Antibody Fv variants against a PPOX class enzyme

The target was a PPOX class probable F420-dependent enzyme from Actinomycetes.

Target sequence: MTADDRHLAFLAEHRWGVLATVKRDGRPQLSNVGYAYDPAQRLFRVSVTADRAKTRNLLADPRVTLHVSSPDFWSWVAVEGTAELTPVAADPHDATVDELVAYYRGVSGEHEDWDDYRRAMVADRRLVVRFAPTHTYGQLSG

Starting Fv, with its heavy chain (HC) and light chain (LC) each numbered sequentially: VH: QVQLVQSGAEVKKPGASVKVSCKAFGYNIFEGHMHWVRQAPGQGLEWVGWIDGFTGSTRYAQKFQGRVTMTRDTSISTAYMELSRLRSDDTAVYYCARVFDKQGELTVSWGQGTMVTVSS VL: DIQMTQSPSSVSASVGDRVTIACQASQYISNELNWYQQRPGKAPQLLIYKASTLASGVPSRFSGSGSGTDFTLTINSLQPEDFATYYCQQRYSSVRTFGGGTKLEIK

In silico complex, binder last:
Amino acid sequence: MTADDRHLAFLAEHRWGVLATVKRDGRPQLSNVGYAYDPAQRLFRVSVTADRAKTRNLLADPRVTLHVSSPDFWSWVAVEGTAELTPVAADPHDATVDELVAYYRGVSGEHEDWDDYRRAMVADRRLVVRFAPTHTYGQLSG
Amino acid sequence: QVQLVQSGAEVKKPGASVKVSCKAFGYNIFEGHMHWVRQAPGQGLEWVGWIDGFTGSTRYAQKFQGRVTMTRDTSISTAYMELSRLRSDDTAVYYCARVFDKQGELTVSWGQGTMVTVSS
Amino acid sequence: DIQMTQSPSSVSASVGDRVTIACQASQYISNELNWYQQRPGKAPQLLIYKASTLASGVPSRFSGSGSGTDFTLTINSLQPEDFATYYCQQRYSSVRTFGGGTKLEIK
Repeated sequence: MTADDRHLAFLAEHRWGVLATVKRDGRPQLSNVGYAYDPAQRLFRVSVTADRAKTRNLLADPRVTLHVSSPDFWSWVAVEGTAELTPVAADPHDATVDELVAYYRGVSGEHEDWDDYRRAMVADRRLVVRFAPTHTYGQLSG
Repeated sequence: QVQLVQSGAEVKKPGASVKVSCKAFGYNIFEGHMHWVRQAPGQGLEWVGWIDGFTGSTRYAQKFQGRVTMTRDTSISTAYMELSRLRSDDTAVYYCARVFDKQGELTVSWGQGTMVTVSS
Repeated sequence: DIQMTQSPSSVSASVGDRVTIACQASQYISNELNWYQQRPGKAPQLLIYKASTLASGVPSRFSGSGSGTDFTLTINSLQPEDFATYYCQQRYSSVRTFGGGTKLEIK
């Protein structure tokens, strides 16, 4: 099992991390995010709103880093990638909302009211940030 | 093992509000939905509503619309139900219940209940 | 809201008996029906979901059937721990509703 395989396995067991995007002046902008990792596709997904700073940064510079720590802080992994952004959710049944449903299923399972969730995604102006891992590094204490 | 621990019994006067807490152990409440169900003494179960632990979105039974607010604080893994403008017929045990439906398996875990007594 | 009607409201039975409890929805709910057991002084517990699927850890003497509007819970060979109140609940509407309950008493 390679170091990358161990790092990706750790990331698959977690859902919370710090997403770093690159501001115009080159300084990282950090924020807490929930993410879904699909090991079969090797694809990370993060739900964001269209008017957030991280979304604007990614439109200008698509480089991302996601940092994830274990609850005890002693294990951590960072994953790098290049972001692709979906269109903003515009209709409860558009492709962006379909992907937001898949994201929610990966994180939280079945929603108690999918129609309400779909409408909320449009109202919140949500979209999906996707990236494949290009590099990982970290420390696994166990 | 999922465990839900609710706040203690409350005695309120008509017109007051009550806020019941439900703390989750063995998972964080951002996973799945938290439902609230009440049971008046000697009566059946009555669904109050749910909150999506991940998004914070809610749905309430019609009779509680406008009087109930469900929230959660994922940093302390705690859900809340606040019921305002209390009446004597709001006297009941209030349960929280975690409903988690993933990969075709439904699990439901219940808190111990919180007795709310509304009397003048 | 969808009305759920249970019958009977109570039943007396002996250990070893077979008991059936009916639940009827006021409109079509597909198979989106749960059954709960509540022992005196305790929180309810899920027995069956999707009309016929046993929840984890539920003994095989419990079974459920039905779809659409008419549903049945069957308990084969009653045990002392089965004396409780049973509730159906529809999960078809995002606004959930329970039946009125059926109290199963030892005789």

Every structure and binding outcome described here came from computation, and none from experiment.

Round 1. HC F30M/H33Q ranked lower than the starting design, which served as the first reference. Both positions lay in CDR-H1. HC Phe30 had rested against target Trp16 and made a backbone hydrogen bond to target Ser108. HC His33 had lain against target His111 and Glu112 and hydrogen-bonded to the latter's backbone. The variant could not be placed reliably on the target, so its contacts were unknown. Exchanging two flat rings for flexible chains may have loosened the fit, but the loss could not be assigned to either replacement alone. Neither was kept.

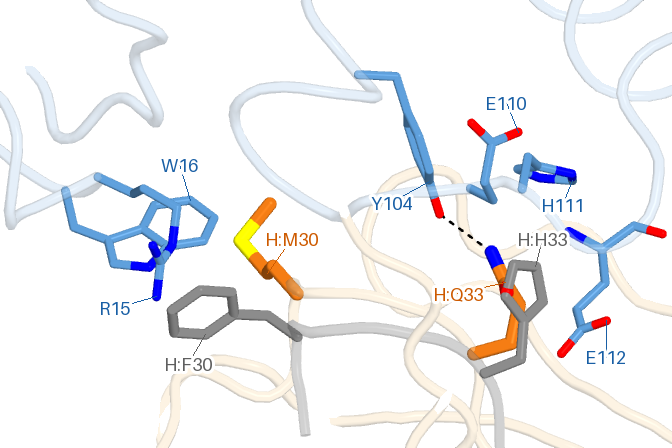
HC F30M/H33Q near target Arg15, Trp16, His111 and Glu112, with old side chains in gray, new ones in orange and target residues in blue. Each close-up shows one of several predicted models, with close polar atoms joined by dashes; some don't hold up in repeat predictions, and the text doesn't count them.

Round 2. HC H33Y came out far behind the reference in the prediction and was dropped. No dependable bound structure emerged. Tyrosine preserved an aromatic ring, but it is longer than histidine and lacks the ring nitrogens, so it probably could not fit against target His111 and Glu112 while also bonding to the Glu112 backbone. Aromatic character alone did not appear to be enough at this position.

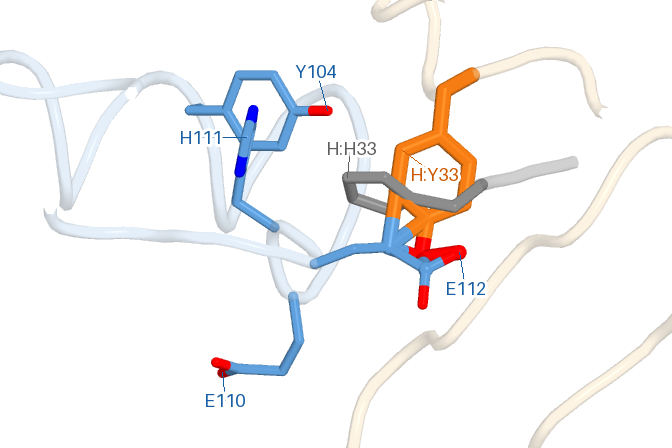
HC H33Y shown with target Tyr104, Glu110, His111 and Glu112.

Round 3. HC D101R, in CDR-H3, was predicted to impair binding. HC Asp101 had sat against target Glu110, and the two residues had shared a hydrogen bond between their backbones. An arginine beside a glutamate might suggest a salt bridge, but the variant's placement was too uncertain to show one. Because the original bond involved the main chain, the short aspartate may have suited the local shape of the loop better than a long, positive side chain did. The reference was unchanged.

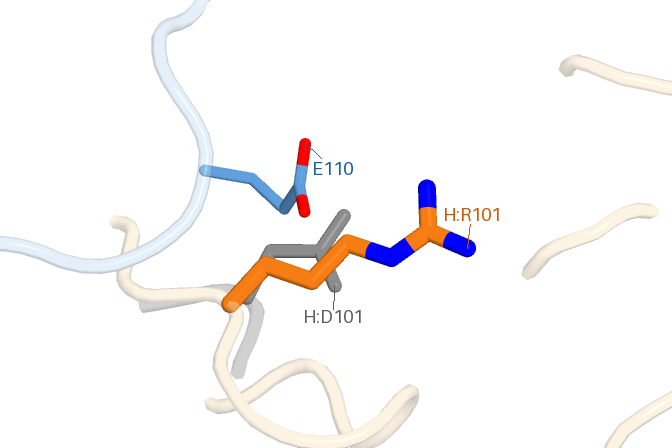
HC D101R beside target Glu110.

Round 4. LC S94Y, in CDR-L3, brought a large predicted loss. LC Ser94 had touched target Asp113 and formed a hydrogen bond with it. Tyrosine also carries a hydroxyl, but holds it much farther from the backbone, at the end of a rigid ring. Crowding near target Asp113 was a plausible cause, although there was no trustworthy model of the complex to confirm it. The serine stayed.

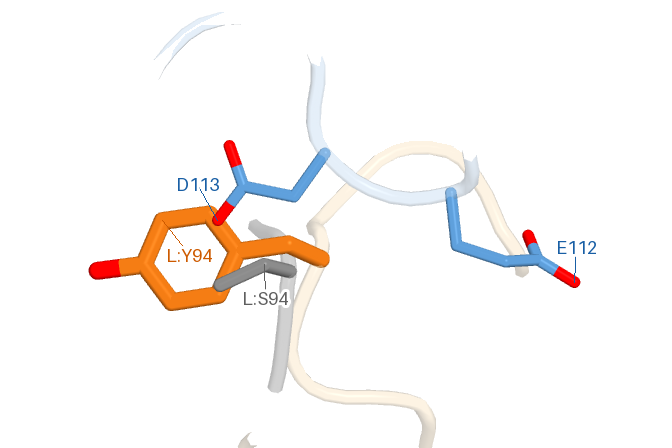
LC S94Y with target Glu112 and Asp113.

Round 5. HC F54L, in CDR-H2, was predicted to improve binding. HC Phe54 had contacted a hydrophobic patch formed by target Trp16, on a strand, and Tyr103, Tyr104 and Val107, on a helix. Leucine gave up the contact with Tyr103 and retained the others, while HC Gly32 gained a backbone hydrogen bond to target Ser108. The smaller, branched side chain may have covered the patch while letting the neighboring CDR-H1 settle against the helix. This variant became the reference.

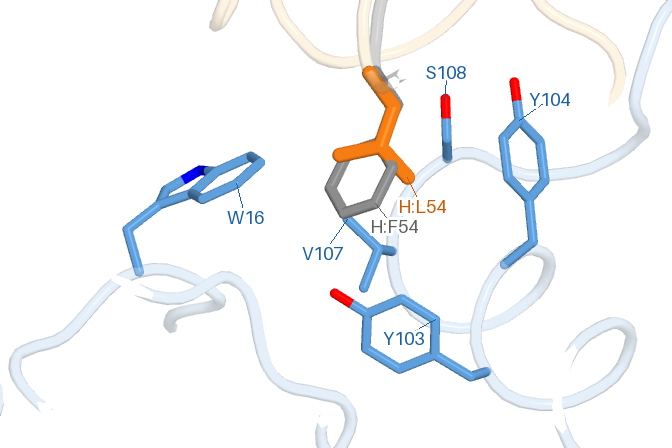
HC F54L among target Trp16, Tyr103, Tyr104, Val107 and Ser108.

Round 6. With HC D52I, the Fv was expected to be a much weaker binder than the new reference. HC Asp52, in CDR-H2, had hydrogen-bonded to target Tyr104 and His111 and also leaned on Tyr104, linking the target's helix to the loop that followed it. A carboxylate is well suited to accepting bonds from a tyrosine hydroxyl and a histidine ring, whereas the isoleucine side chain can make neither. That probably explained the loss, though the variant had no well-defined position on the target. It was not carried forward.

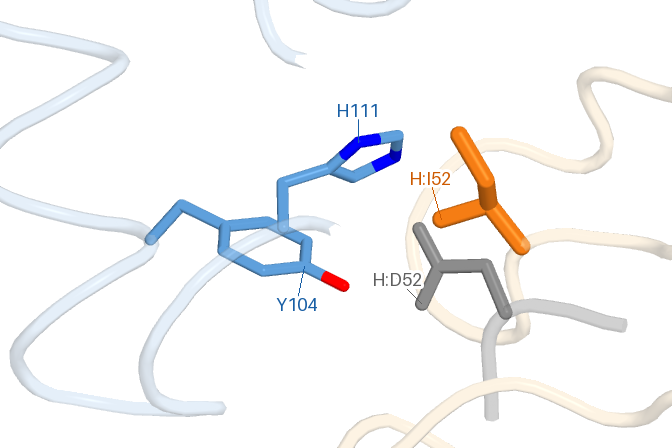
HC D52I alongside target Tyr104 and His111.

Round 7. HC G32A/LC S94R ranked far lower, and both replacements were discarded. In the reference, HC Gly32 had made its backbone bond to target Ser108, and LC Ser94 had bonded to target Asp113. The prediction left the new contacts unresolved. Both replacements added bulk where a small residue had approached the target closely, so either could have been responsible. Any attraction between the new arginine and the target's acidic loop was evidently too little to rescue the pair.

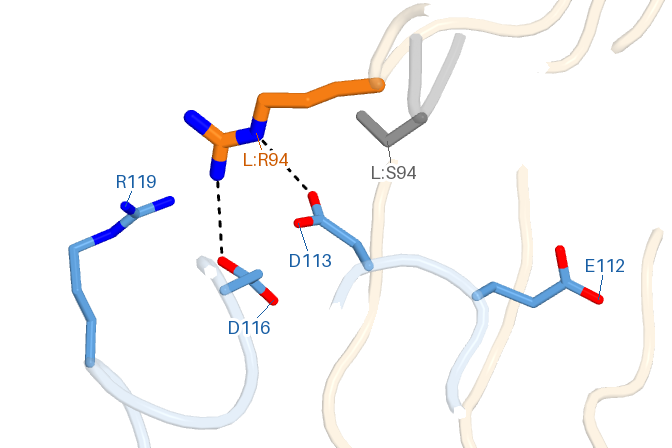
LC S94R with target Glu112, Asp113, Asp116 and Arg119.

Round 8. HC F30R/L54M came out about level with the reference in the prediction. HC Arg30 reproduced the phenylalanine's contact with target Trp16 and its backbone bond to Ser108, consistent with the ability of arginine to lie along an aromatic ring. HC Met54 still met target Tyr104 and Val107, but reached Tyr103 in place of Trp16. Nearby, HC Glu31 gained a hydrogen bond to target Trp16. Both positions seemed to tolerate some variety, although opposing effects could have canceled. The reference kept HC Phe30 and Leu54.

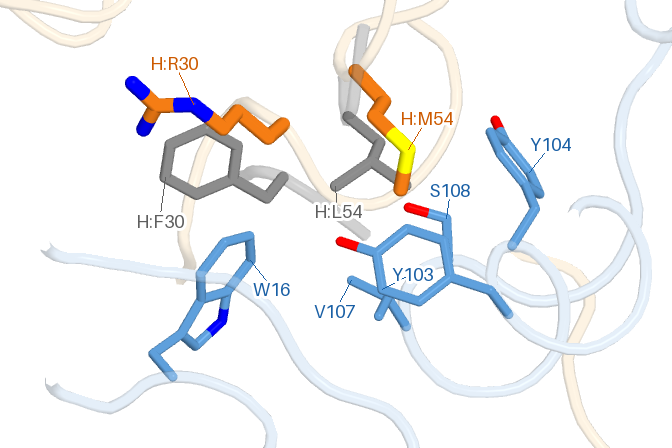
HC F30R/L54M near target Trp16, Tyr103, Tyr104, Val107 and Ser108.

Round 9. HC K102F, in CDR-H3, gave a predicted gain. HC Lys102 had touched target Gly109 and hydrogen-bonded to the backbone of Gly106, but its positive charge had been close to that of target Arg15. Phenylalanine lost the hydrogen bond and lay against both Arg15 and Gly109. The bond from HC Glu31 to target Trp16 also appeared in this variant. Trading charge repulsion for contact between a neutral ring and the arginine probably outweighed the lost bond. The replacement joined HC F54L in the reference.

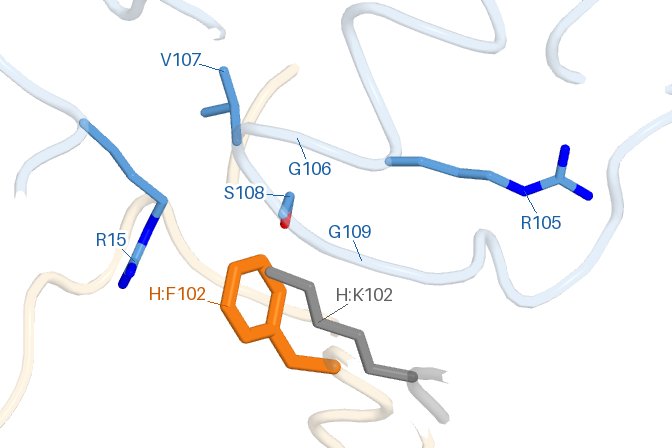
HC K102F with target Arg15 and the stretch from Arg105 to Gly109.

Round 10. HC F102Y left predicted binding essentially unchanged. Tyrosine preserved the contacts with target Arg15 and Gly109, and it also touched Gly106 and hydrogen-bonded to its backbone. The added bond may have done no more than repay the cost of taking a hydroxyl out of water. The similar results suggested that a neutral ring beside target Arg15 mattered more than the bond to Gly106. Phenylalanine was retained.

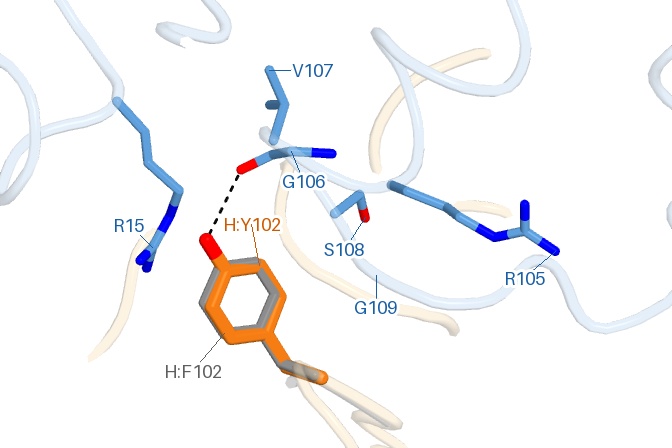
HC F102Y beside target Arg15, Gly106 and Gly109.

Round 11. HC G32H fell far behind in the prediction. The histidine pressed against target Ser108 in place of the glycine's backbone hydrogen bond, and contacts shifted across the interface. HC Asn28 left target Trp16, HC Glu31 lost its salt bridge with target Arg15, and HC His33 lost its bond to the backbone of target Glu112. In exchange, HC His33 bonded to target His111, HC Asp52 touched that same histidine, and HC Thr55 met target Ala120. A side chain at this position appeared to push CDR-H1 out of place, at a cost the new contacts did not offset. The glycine remained.

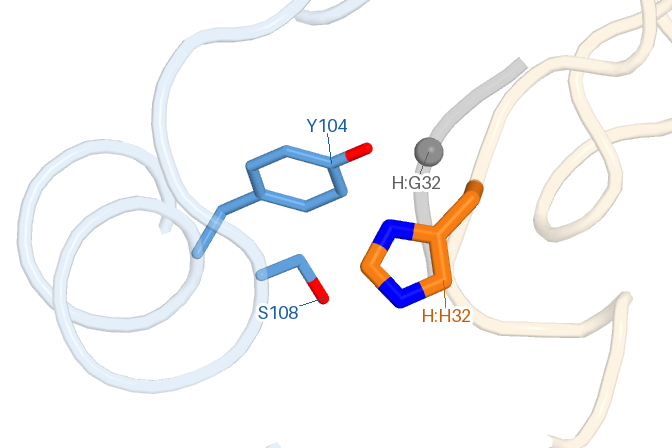
HC G32H with target Tyr104 and Ser108, the old binder superimposed on the new pose.

Round 12. HC T55Y, in CDR-H2, ranked higher than the reference. HC Thr55 had touched target Tyr117 in the starting design, but had no consistent target contact in the current reference. Tyrosine reached target Tyr104, Tyr117, Met121 and Arg126 and formed a hydrogen bond with Ser47, on a strand. Its ring probably filled a largely nonpolar space beyond the reach of threonine while also offering a polar tip to the serine. The contributions of ring and hydroxyl were not separated. This variant became the reference.

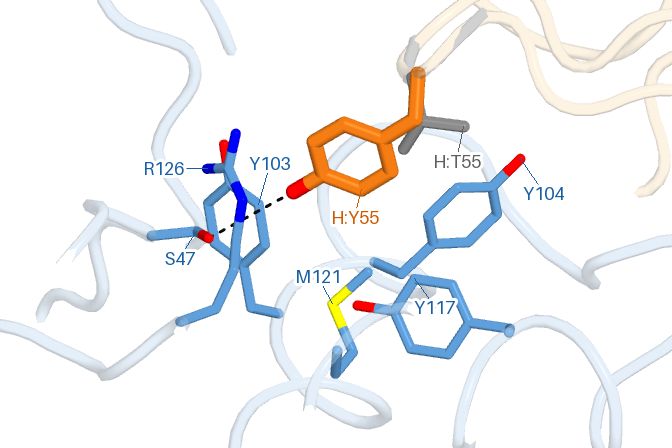
HC T55Y among target Ser47, Tyr104, Tyr117, Met121 and Arg126.

Round 13. HC E31L/G32L was predicted to impair binding severely. HC Glu31 had formed a salt bridge with target Arg15 and had both touched and hydrogen-bonded to Trp16, while HC Gly32 had bonded to target Ser108. No reliable arrangement of the complex was found. Leucine could not supply the glutamate's charge, and in place of the glycine it added bulk where histidine had already fared poorly. Either replacement could have caused the loss, and neither was kept.

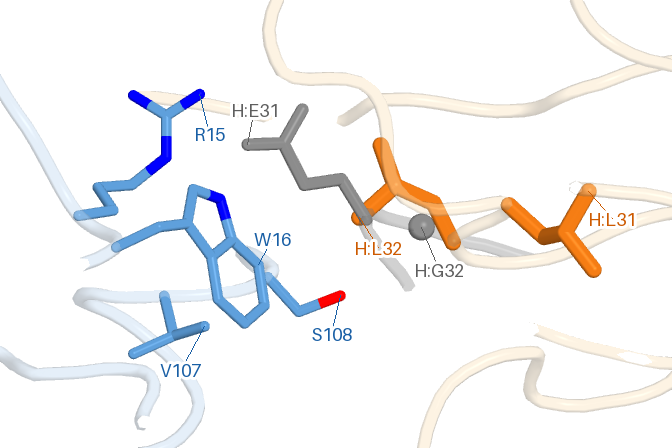
HC E31L/G32L with target Arg15, Trp16, Val107 and Ser108, the variant superimposed on the earlier design's pose.

Round 14. HC F30L/LC R96K came out ahead in the prediction. HC Leu30 stayed against target Trp16 but lacked the backbone bond that phenylalanine had made to Ser108. In CDR-L3, LC Lys96 preserved both the arginine's close contact and its salt bridge with target Glu112. HC His35 also came to rest against that glutamate. A subtle improvement in fit was possible, but these contacts did not clearly explain the gain, and neither replacement was tried alone. Both entered the reference.

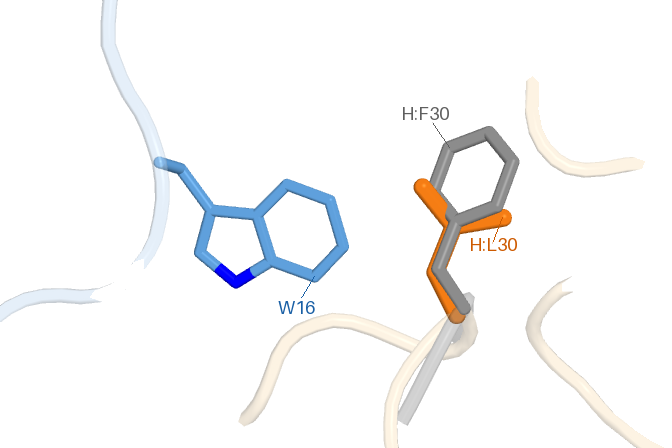
HC F30L beside target Trp16.

Round 15. HC D52Y produced a large predicted loss and was not adopted. HC Asp52 had still been hydrogen-bonded to target Tyr104 and His111, and the tyrosine variant could not be positioned with any certainty. A bulky ring with a distant hydroxyl was unlikely to reproduce the geometry of a compact carboxylate. Together with the isoleucine result, this pointed to a need for a short hydrogen-bond acceptor at this position.

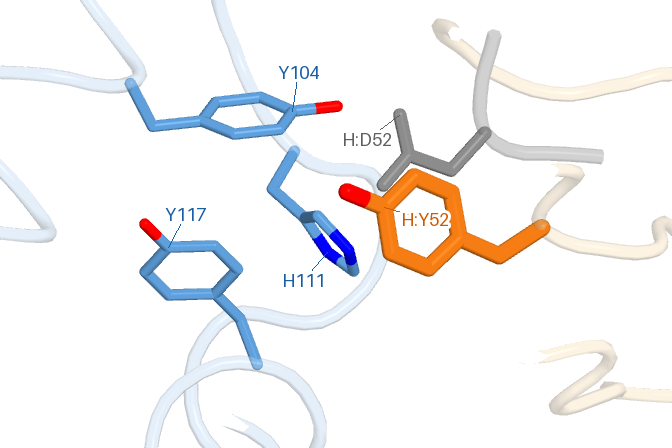
HC D52Y near target Tyr104, His111 and Tyr117.

The best design overall was the reference from round 14, carrying HC F30L/F54L/T55Y/K102F and LC R96K. It was expected to be a much stronger binder than the starting Fv, and its interface was predicted with confidence.

Final sequence: VH: QVQLVQSGAEVKKPGASVKVSCKAFGYNILEGHMHWVRQAPGQGLEWVGWIDGLYGSTRYAQKFQGRVTMTRDTSISTAYMELSRLRSDDTAVYYCARVFDFQGELTVSWGQGTMVTVSS VL: DIQMTQSPSSVSASVGDRVTIACQASQYISNELNWYQQRPGKAPQLLIYKASTLASGVPSRFSGSGSGTDFTLTINSLQPEDFATYYCQQRYSSVKTFGGGTKLEIK

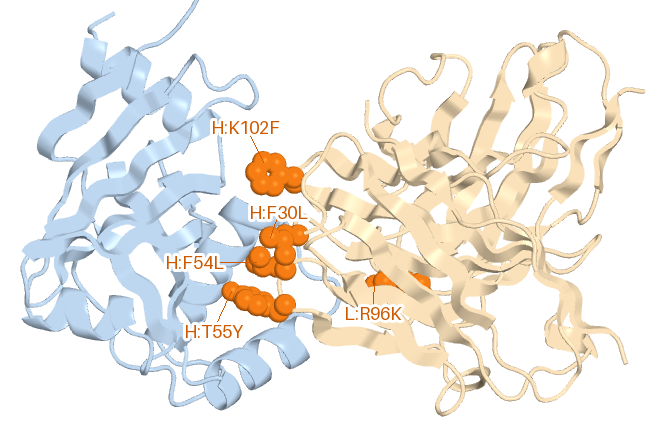
The whole final complex, with the target in pale blue, the binder in pale orange and side chains that differ from the start as orange spheres.

Along the target's loop from Glu110 to Asp113, the predictions favored closely fitted polar partners. Target Glu112 was held by positive side chains at LC Arg91 and Lys96 and by hydrogen bonds from HC His33 and His35, while HC Trp50 lay along the loop. HC Asp52 supplied a short acceptor for target Tyr104 and His111, and HC Asp101 paired with the backbone of target Glu110. Target Asp113 met the small LC Ser94 and formed a salt bridge with HC Arg59, which also sat near the like charge of target Arg119. HC His35, Trp50 and Arg59 and LC Arg91 were never varied, so their importance rested on modelled contacts alone.

Around target Trp16 and the helices, the predictions favored largely nonpolar side chains matched to the available space. These were leucine at HC position 54, tyrosine at HC 55, and phenylalanine or tyrosine at HC 102, with the acidic HC Glu31 facing target Arg15. HC 30 could meet target Trp16 with leucine, phenylalanine or arginine. The predictions argued against lysine at HC 102 beside target Arg15, arginine at HC 101, bulk in place of HC Gly32 or LC Ser94, and larger or nonpolar substitutes for HC His33 and Asp52.